The binder covers a surface where helices run alongside a pair of β-strands joined by a short loop. The strands offer exposed backbone for hydrogen bonding, and the helices present a mix of nonpolar and charged side chains. This surface belongs to our target, a prefoldin subunit from Heimdallarchaeum.

Target sequence: MSSPGKLTPEQEKDVQRYYELRQSLDSIRINIQQYEIMKHDSSNALKVVDELDNSTVIYRSTGPILFQSDVETVKKSLTDELERIEVHLSSLQKREKNILNSLKEIQERLKI

Starting minibinder, 72 residues: MRYLLIIEENGGSKVLGKDLTLEEAVEAAIDYLKREYGEPDEEDVEELKDELREIFKKGTTAKISPEKLLKN

Backbone model:
């Protein structure tokens, strides 16, 4: 039983859950954007490497360290990296969809 | 046909520069280090360029200390 002008306990739980889901959604969308940029960049890198002569000198940088590498090693590394990026991106997009569905259900219960 | 530089960050890779001459590779590496560690003084930049030229010419793996870059 709720007082006039106040939310019921069930409505208050729904409002709190809504804000929690909104925060999670924002975080997930940031992560999705980051992985999409990584996918774009790594895909472009693989395209560049696929066009190279195997004798080309490639330098890879991790922070302040430069590593000499070769075309075949870099192709494998980029391929494995893209597979990992795609797995993470797929998982995040599934979580995003589930959160959006939950938010929609709460909105309908609260008639907003 | 000369040099390809790739940056590896956070599980992804990005082309820093392709088909670079020696001097272009040195400049690209310096620009990257400036973005990551800030602007060093002029003397340290010239020393790092000399080190990078030797690394790229010899085709060896190298470690560059970020401490020279963080002085300023």
């Amino acid at each position: 039983m709720s007082s006039p002008g106040k939310l019921t306990p069930e409505q208050e739980k729904d409002v709190q859950r809504y804000y929690e889901l909104r925060q999670s959604l924002d975080s997930i969308r940031i992560n999705i954007q980051q992985y999409e940029i990584m996918k774009h960049d790594s895909s472009n890198a693989l395209k560049v490497v696929d066009e190279l002569d195997n004798s080309t000198v490639i330098y890879r940088s991790t922070g302040p360290i430069l590593f000499q590498s070769d075309v075949e090693t870099v192709k494998k590394s980029l391929t494995d990296e893209l597979e990992r990026i795609e797995v993470h991106l797929s998982s995040l997009q599934k979580r995003e969809k589930n959160i959006l569905n939950s938010l929609k259900e709460i909105q309908e219960r609260l008639k907003i | 046909m000369r040099y390809l530089l790739i940056i590896e960050e956070n599980g992804g890779s990005k082309v820093l520069g392709k088909d670079l001459t020696l001097e272009e590779a040195v400049e690209a590496a310096i620009d990257y280090l400036k973005r990551e560690y800030g602007e060093p003084d002029e003397e340290d930049v010239e020393e790092l360029k000399d080190e990078l030229r030797e690394i790229f010419k010899k085709g060896t793996t190298a470690k560059i200390s970020p401490e020279k870059l963080l002085k300023n």

All structures and binding effects here are computed estimates that experiments would have to confirm.

At the start, the binder's first strand pairs with the target strand running from V57 to S61. Its second strand lies against the target's helices, near D41, A45, V48 and E81, and the loop after its second helix follows target P64 to F67. Each design below mutates the working design, meaning the best one so far, and is compared with it.

## Design 1: K14A

If K14A is made, the binder is predicted to bind worse. K14, on the binder's second strand, rests against target D41; with alanine, no reliable complex emerges. A long, positive side chain plausibly suits this acidic neighbour better than a methyl group does. We keep K14.

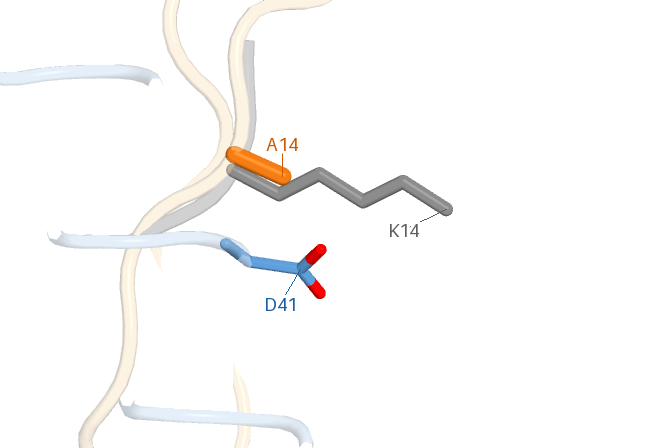
K14A beside target D41, with the old side chain in gray, the new one in orange and the target residue in blue. These views use one predicted model apiece and draw its polar contacts as dashes; the discussion ignores those that don't recur across predictions.

## Design 2: F56L/T61S

With F56L/T61S, predicted binding holds steady. In the binder's second helix, leucine keeps the contact with target Y59 but no longer reaches target L66. In the following loop, serine meets target F67 as threonine does. The smaller pair seems tolerated, but is not adopted.

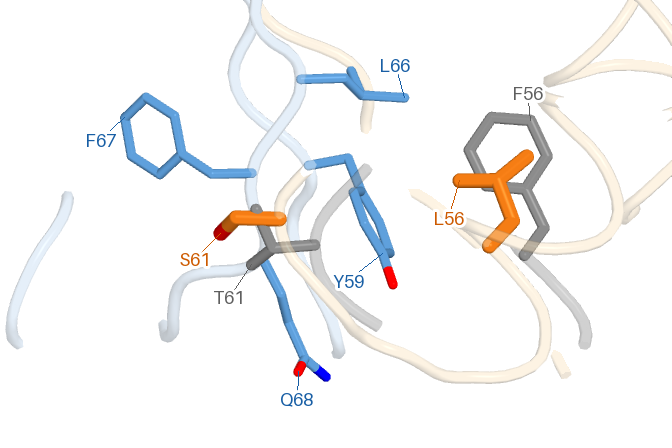
F56L/T61S with target Y59, L66, F67 and Q68.

## Design 3: G59Q

For G59Q, computed affinity improves over the working design. The binder's loop glycine only grazes target Y59 and Q68, whereas glutamine lies against target V57. Binder T61 also gains a hydrogen bond to the backbone of target Q68, while binder E8 loses its packing against target R60. The added side chain may help seat the loop on the strands. G59Q is carried forward.

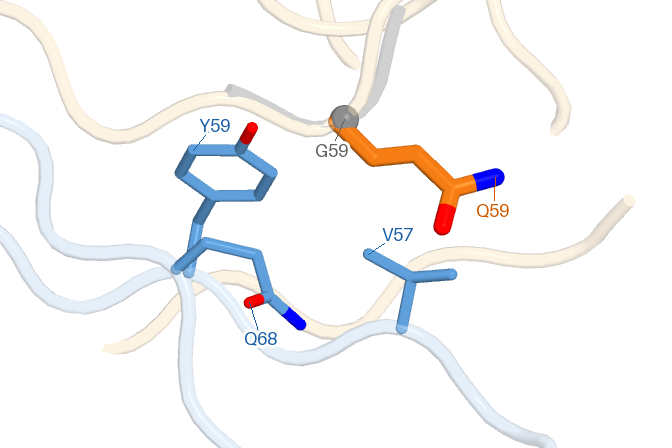
G59Q with target V57, Y59 and Q68.

## Design 4: L4I

The verdict on L4I is greatly reduced predicted binding. L4, on the binder's first strand, nestles among target V48, L52 and I58 while its backbone pairs with target V57 and Y59. The isoleucine variant cannot be placed with confidence. Both side chains are nonpolar and equal in size, so shape is the likely issue: isoleucine branches closer to the backbone. L4 stays.

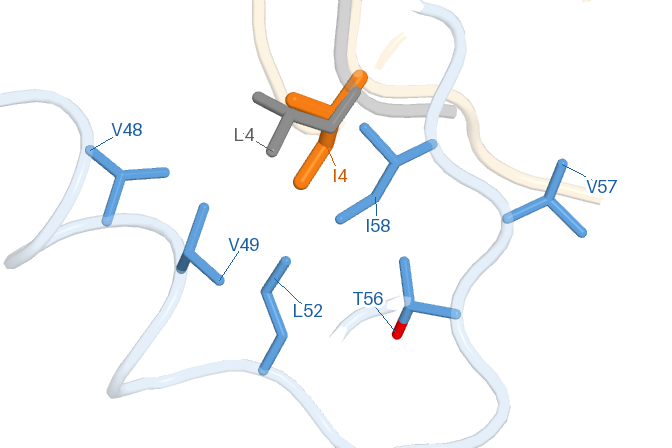
L4I with target V48, V49, L52, T56, V57 and I58.

## Design 5: L4Y/K14R

If L4Y/K14R is made, the binder is expected to bind far worse. Tyrosine keeps leucine's nonpolar partners and reaches target T56, and arginine still meets target D41. However, binder positions 2 and 4 both lose backbone hydrogen bonds to target V57, and binder Y3 and I55 lose some packing. The bulky ring may pry the strands apart, though the arginine could contribute too. Neither is kept.

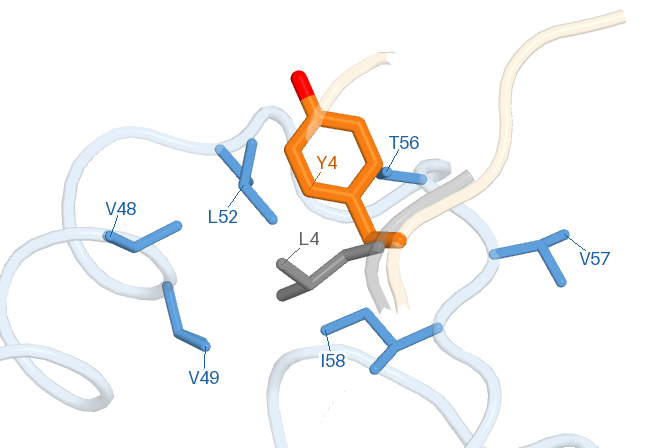
L4Y with nearby target residues, including V48, L52, T56 and I58.

## Design 6: A62G

With A62G, modelled binding improves. This binder loop position makes a backbone hydrogen bond to target L66 both before and after. The gains lie elsewhere: binder I55 now touches target L66, and binder E8 again leans on target R60. Glycine's small size and flexibility may let the neighbouring chain settle closer. A62G joins the working design.

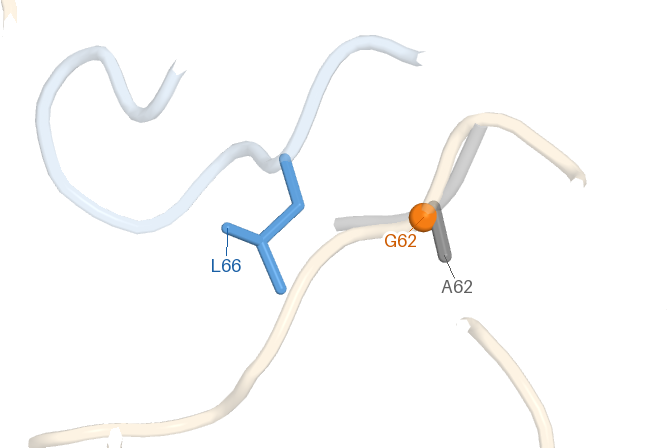
A62G beside target L66.

## Design 7: R2H/K14V

For R2H/K14V, predicted affinity declines from the working design. On the binder's first strand, histidine preserves the backbone pairing with target V57; on the second, valine still touches target D41. Binder E8 stops packing against target R60. Losing a positive charge near the aspartate may matter, as K14A suggests, but the two mutations are not separated here. Both are dropped.

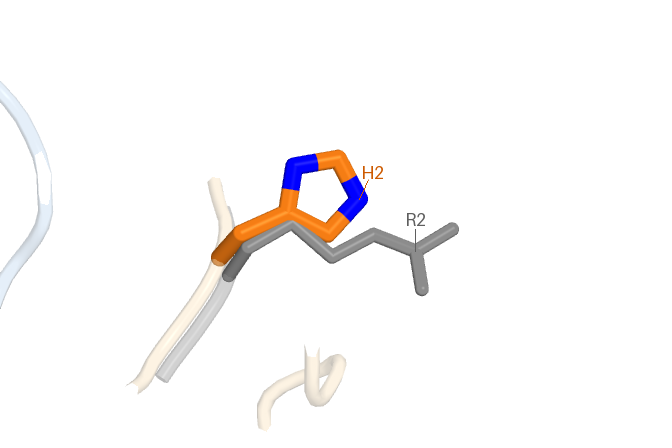
R2H, with no target residue close enough to be drawn.

## Design 8: K18M/F56D

The verdict on K18M/F56D is sharply reduced computed binding. Beforehand, binder loop residue K18 lies on target V48, and binder F56 covers target Y59 and L66. Afterwards there is no dependable complex to inspect. Burying aspartate against nonpolar groups is usually costly, but we cannot divide the blame between the mutations. The working design stands.

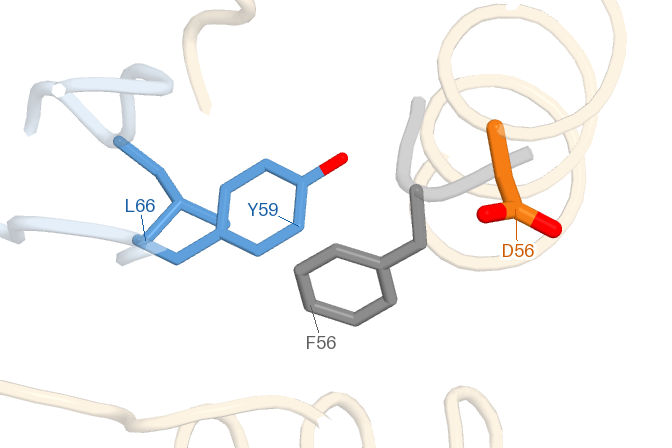
F56D with target Y59 and L66.

## Design 9: G11K

If G11K is made, the binder is predicted to bind worse. In the loop between the binder's strands, glycine and lysine alike only brush target M38, E81 and I85, so the contacts do not explain the decline. The turn may need a backbone shape that glycine adopts more easily. G11 remains.

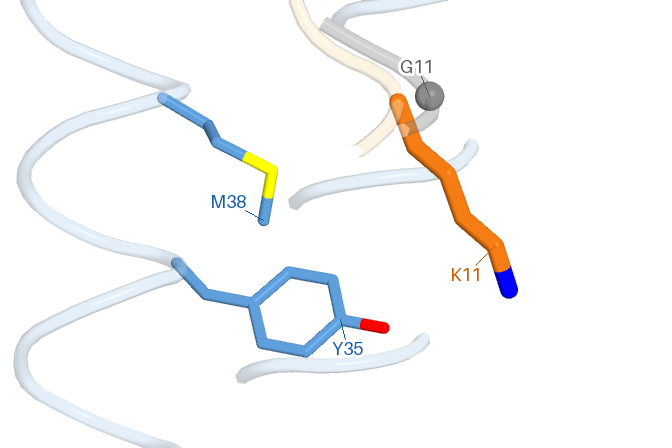
G11K with target Y35 and M38.

## Design 10: M1I/L5I

With M1I/L5I, predicted binding improves. Binder M1, at the chain's start, packs against target V57, and binder L5, in the first strand, against target Y59. Each isoleucine makes only glancing contact with the same partner, which leaves the gain unexplained. The two are carried forward together.

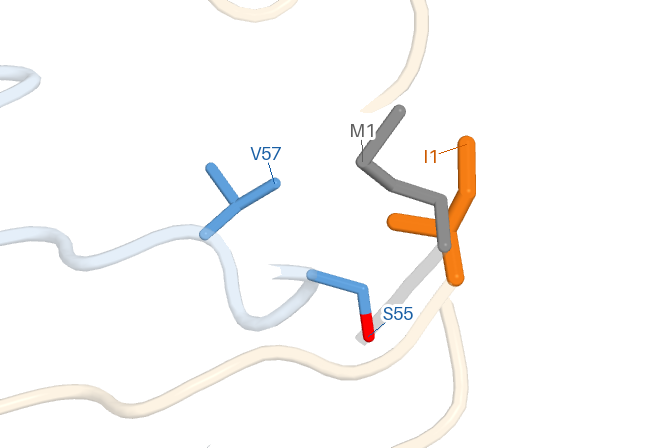
M1I with target S55 and V57.

## Design 11: T61S

For T61S, computed affinity shows no real departure from the working design. Serine gives up this binder loop position's packing against target F67 but keeps the hydrogen bond to the backbone of target Q68. Threonine's methyl group thus seems dispensable, in line with Design 2. With nothing gained, we retain T61.

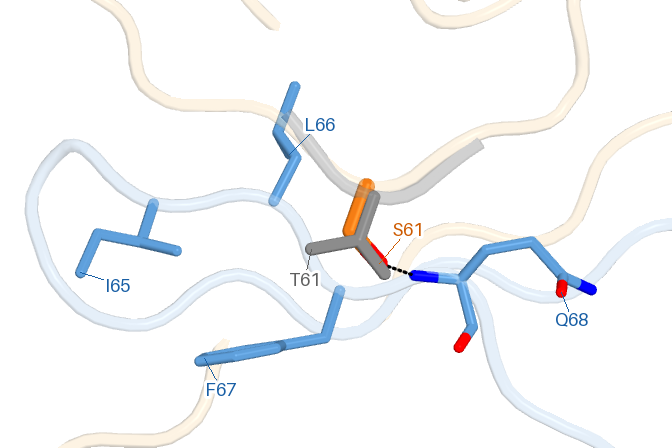
T61S with target I65, L66, F67 and Q68.

## Design 12: A29F/Y32Q

The verdict on A29F/Y32Q is improved modelled binding. Both positions lie in the binder's first helix. A29 has no lasting contact, but phenylalanine reaches target S61 and L66. Glutamine gives up the tyrosine's faint contact with target S61, and binder E8 loses a hydrogen bond to target T62. The new ring's packing is a plausible source of the gain, although neither mutation is tested alone. Both enter the working design.

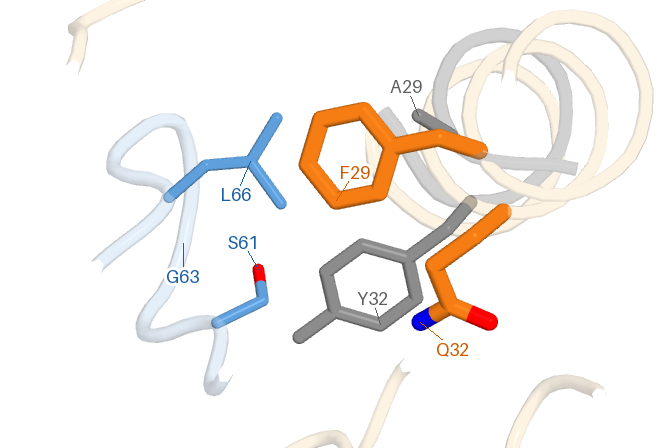
A29F/Y32Q with target S61, G63 and L66.

## Design 13: E8R

If E8R is made, the binder is expected to bind about equally well. E8, on the binder's first strand, forms a salt bridge with target R60. Arginine puts a like charge beside that residue but bridges to target E81 instead, and the backbone bond to target S61 survives. Binder S13 gains a hydrogen bond to target R60, and binder K63 and I64 gain packing against target P64. Gains and repulsion may cancel. E8 stays.

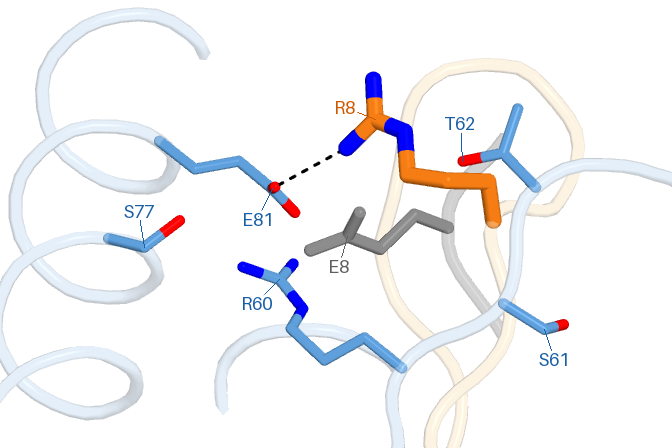
E8R with target R60, S61, T62, S77 and E81.

## Design 14: Y3G/T61I

With Y3G/T61I, predicted binding weakens greatly. Glycine removes the ring that the binder's first strand lays across target V57 and Y59. Isoleucine still meets target F67 but has no hydroxyl to bond with target Q68. Binder R2 loses its backbone pairing, and binder K18 and F29 lose packing, while binder I1, I5 and I6 gain some. Either mutation could be costly, and neither is kept.

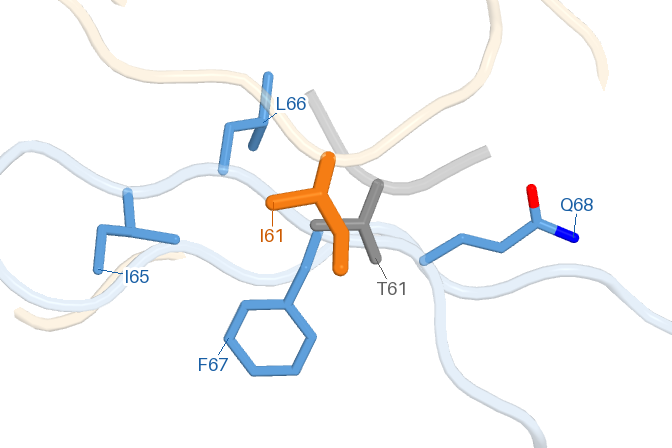
T61I with target I65, L66, F67 and Q68.

## Design 15: Y3M/G62W

For Y3M/G62W, computed affinity falls far below the working design. Locally little is lost: methionine touches target V57 and Y59 as tyrosine does, and tryptophan adds packing to the backbone bond with target L66. Yet binder R2 and Q59 lose their contacts with target V57, and binder I55 its packing against target Y59. Bulk at binder position 62 may shift the fit, consistent with A62G, but Y3M could share responsibility. We discard both.

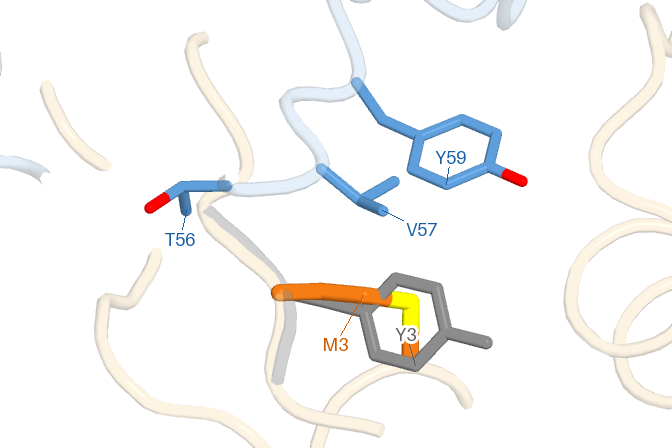
Y3M with target T56, V57 and Y59.

## Design 16: L33D/Y37Q

The verdict on L33D/Y37Q is reduced predicted binding. In the binder's first helix, L33 skims target G63, and Y37 skims target G63 and P64. Neither replacement keeps a steady contact. Binder K63 also comes off target I65, though binder E8 regains its hydrogen bond to target T62. The polar replacements may unsettle the binder's own packing. They are not adopted.

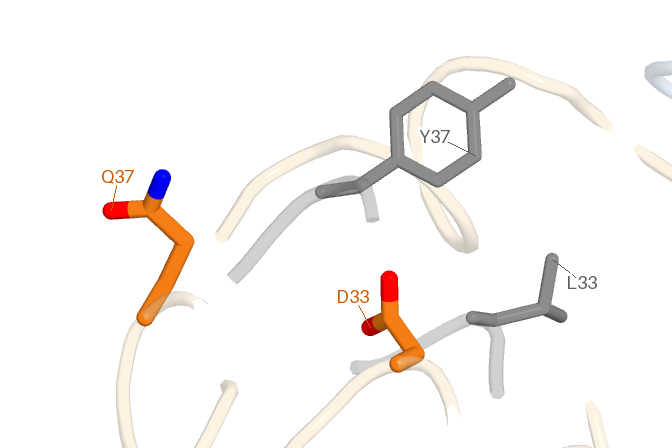
L33D/Y37Q, with the old binder laid onto the new pose and no target residue close enough to be drawn.

## Design 17: I6Y/I55F

If I6Y/I55F is made, the binder is predicted to bind far worse. On its first strand, tyrosine keeps the backbone pairing and adds contacts with target R60, V74 and L78. In its second helix, phenylalanine still meets target Y59 and L66, but the hydrogen bond from its backbone to target Y59 disappears. Binder E8 and I64 gain hydrogen bonds, while binder R2 and Y3 lose hold of target V57, and binder L4 of target V48. The larger rings may displace the start of the strand. Both are rejected.

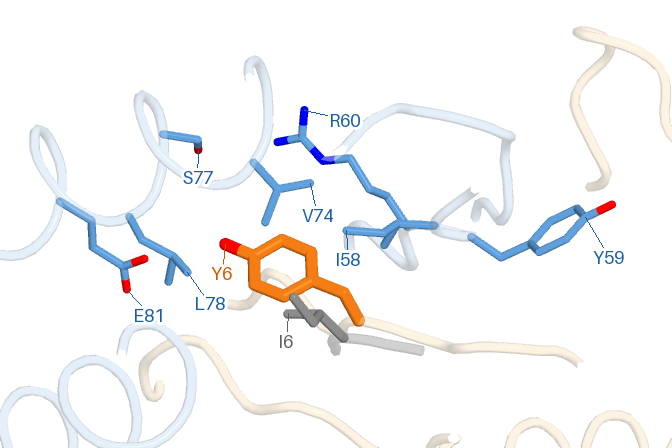
I6Y with nearby target residues, including R60, V74 and L78.

## Design 18: K18L

With K18L, modelled binding weakens greatly. Binder K18 rests against target V48, and leucine might seem a natural partner for valine, yet the variant has no convincing bound arrangement. Together with Design 8, this suggests that lysine supplies more than nonpolar packing, perhaps through its charged tip; the contacts do not show how. K18 stays.

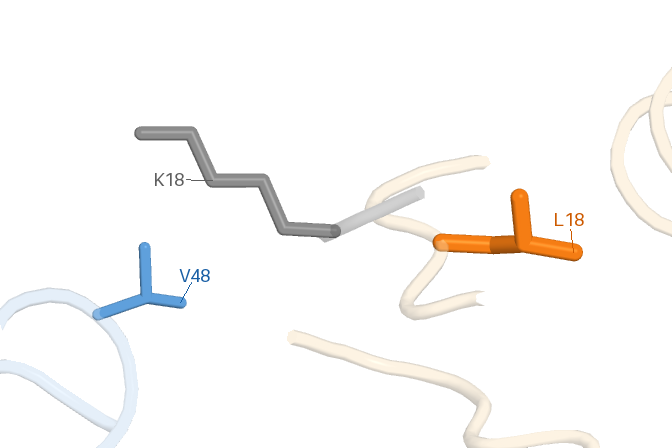
K18L beside target V48, with the variant laid onto the earlier design's pose.

## The final design and what the target wants

The best design overall is Design 12, which carries M1I/L5I/A29F/Y32Q/G59Q/A62G. It is predicted to bind far better than the start, and its interface is modelled with confidence.

Final sequence: IRYLIIIEENGGSKVLGKDLTLEEAVEAFIDQLKREYGEPDEEDVEELKDELREIFKKQTTGKISPEKLLKN

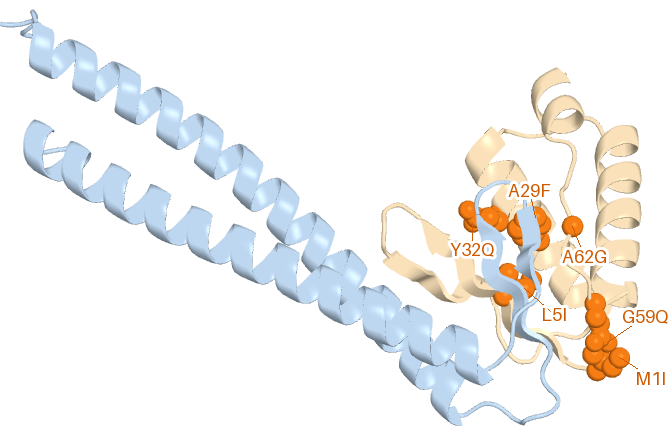
The whole final complex, with the target in pale blue, the binder in pale orange and the side chains that differ from the start as orange spheres.

The predictions favor a binder strand paired with target V57, Y59 and S61 through the backbone of binder positions 2, 4, 6 and 8. Along it, they favor leucine at 4, fitted among target V48, L52 and I58, and support keeping tyrosine at 3, although that residue is only changed alongside another. Binder position 8 accepts glutamate or arginine, each finding an opposite charge. Facing the target's helices, the preferred binder residues are glycine at 11 and lysine at 14 and 18.

Around target Y59 and L66, the predictions favor nonpolar cover, supplied by binder F29, I55 and F56. The adjoining binder loop does best with glutamine at 59, a small hydroxyl side chain at 61 and glycine at 62.

They disfavor isoleucine at binder position 4, nonpolar replacements for the two lysines, and the combinations that put aspartate at binder position 33 or 56. Designs with large rings at binder position 4, 6 or 62 also fare poorly, each with a second mutation present. All three add local contacts while losing backbone pairing with target V57, so the predictions favor extra packing that leaves the paired strands intact.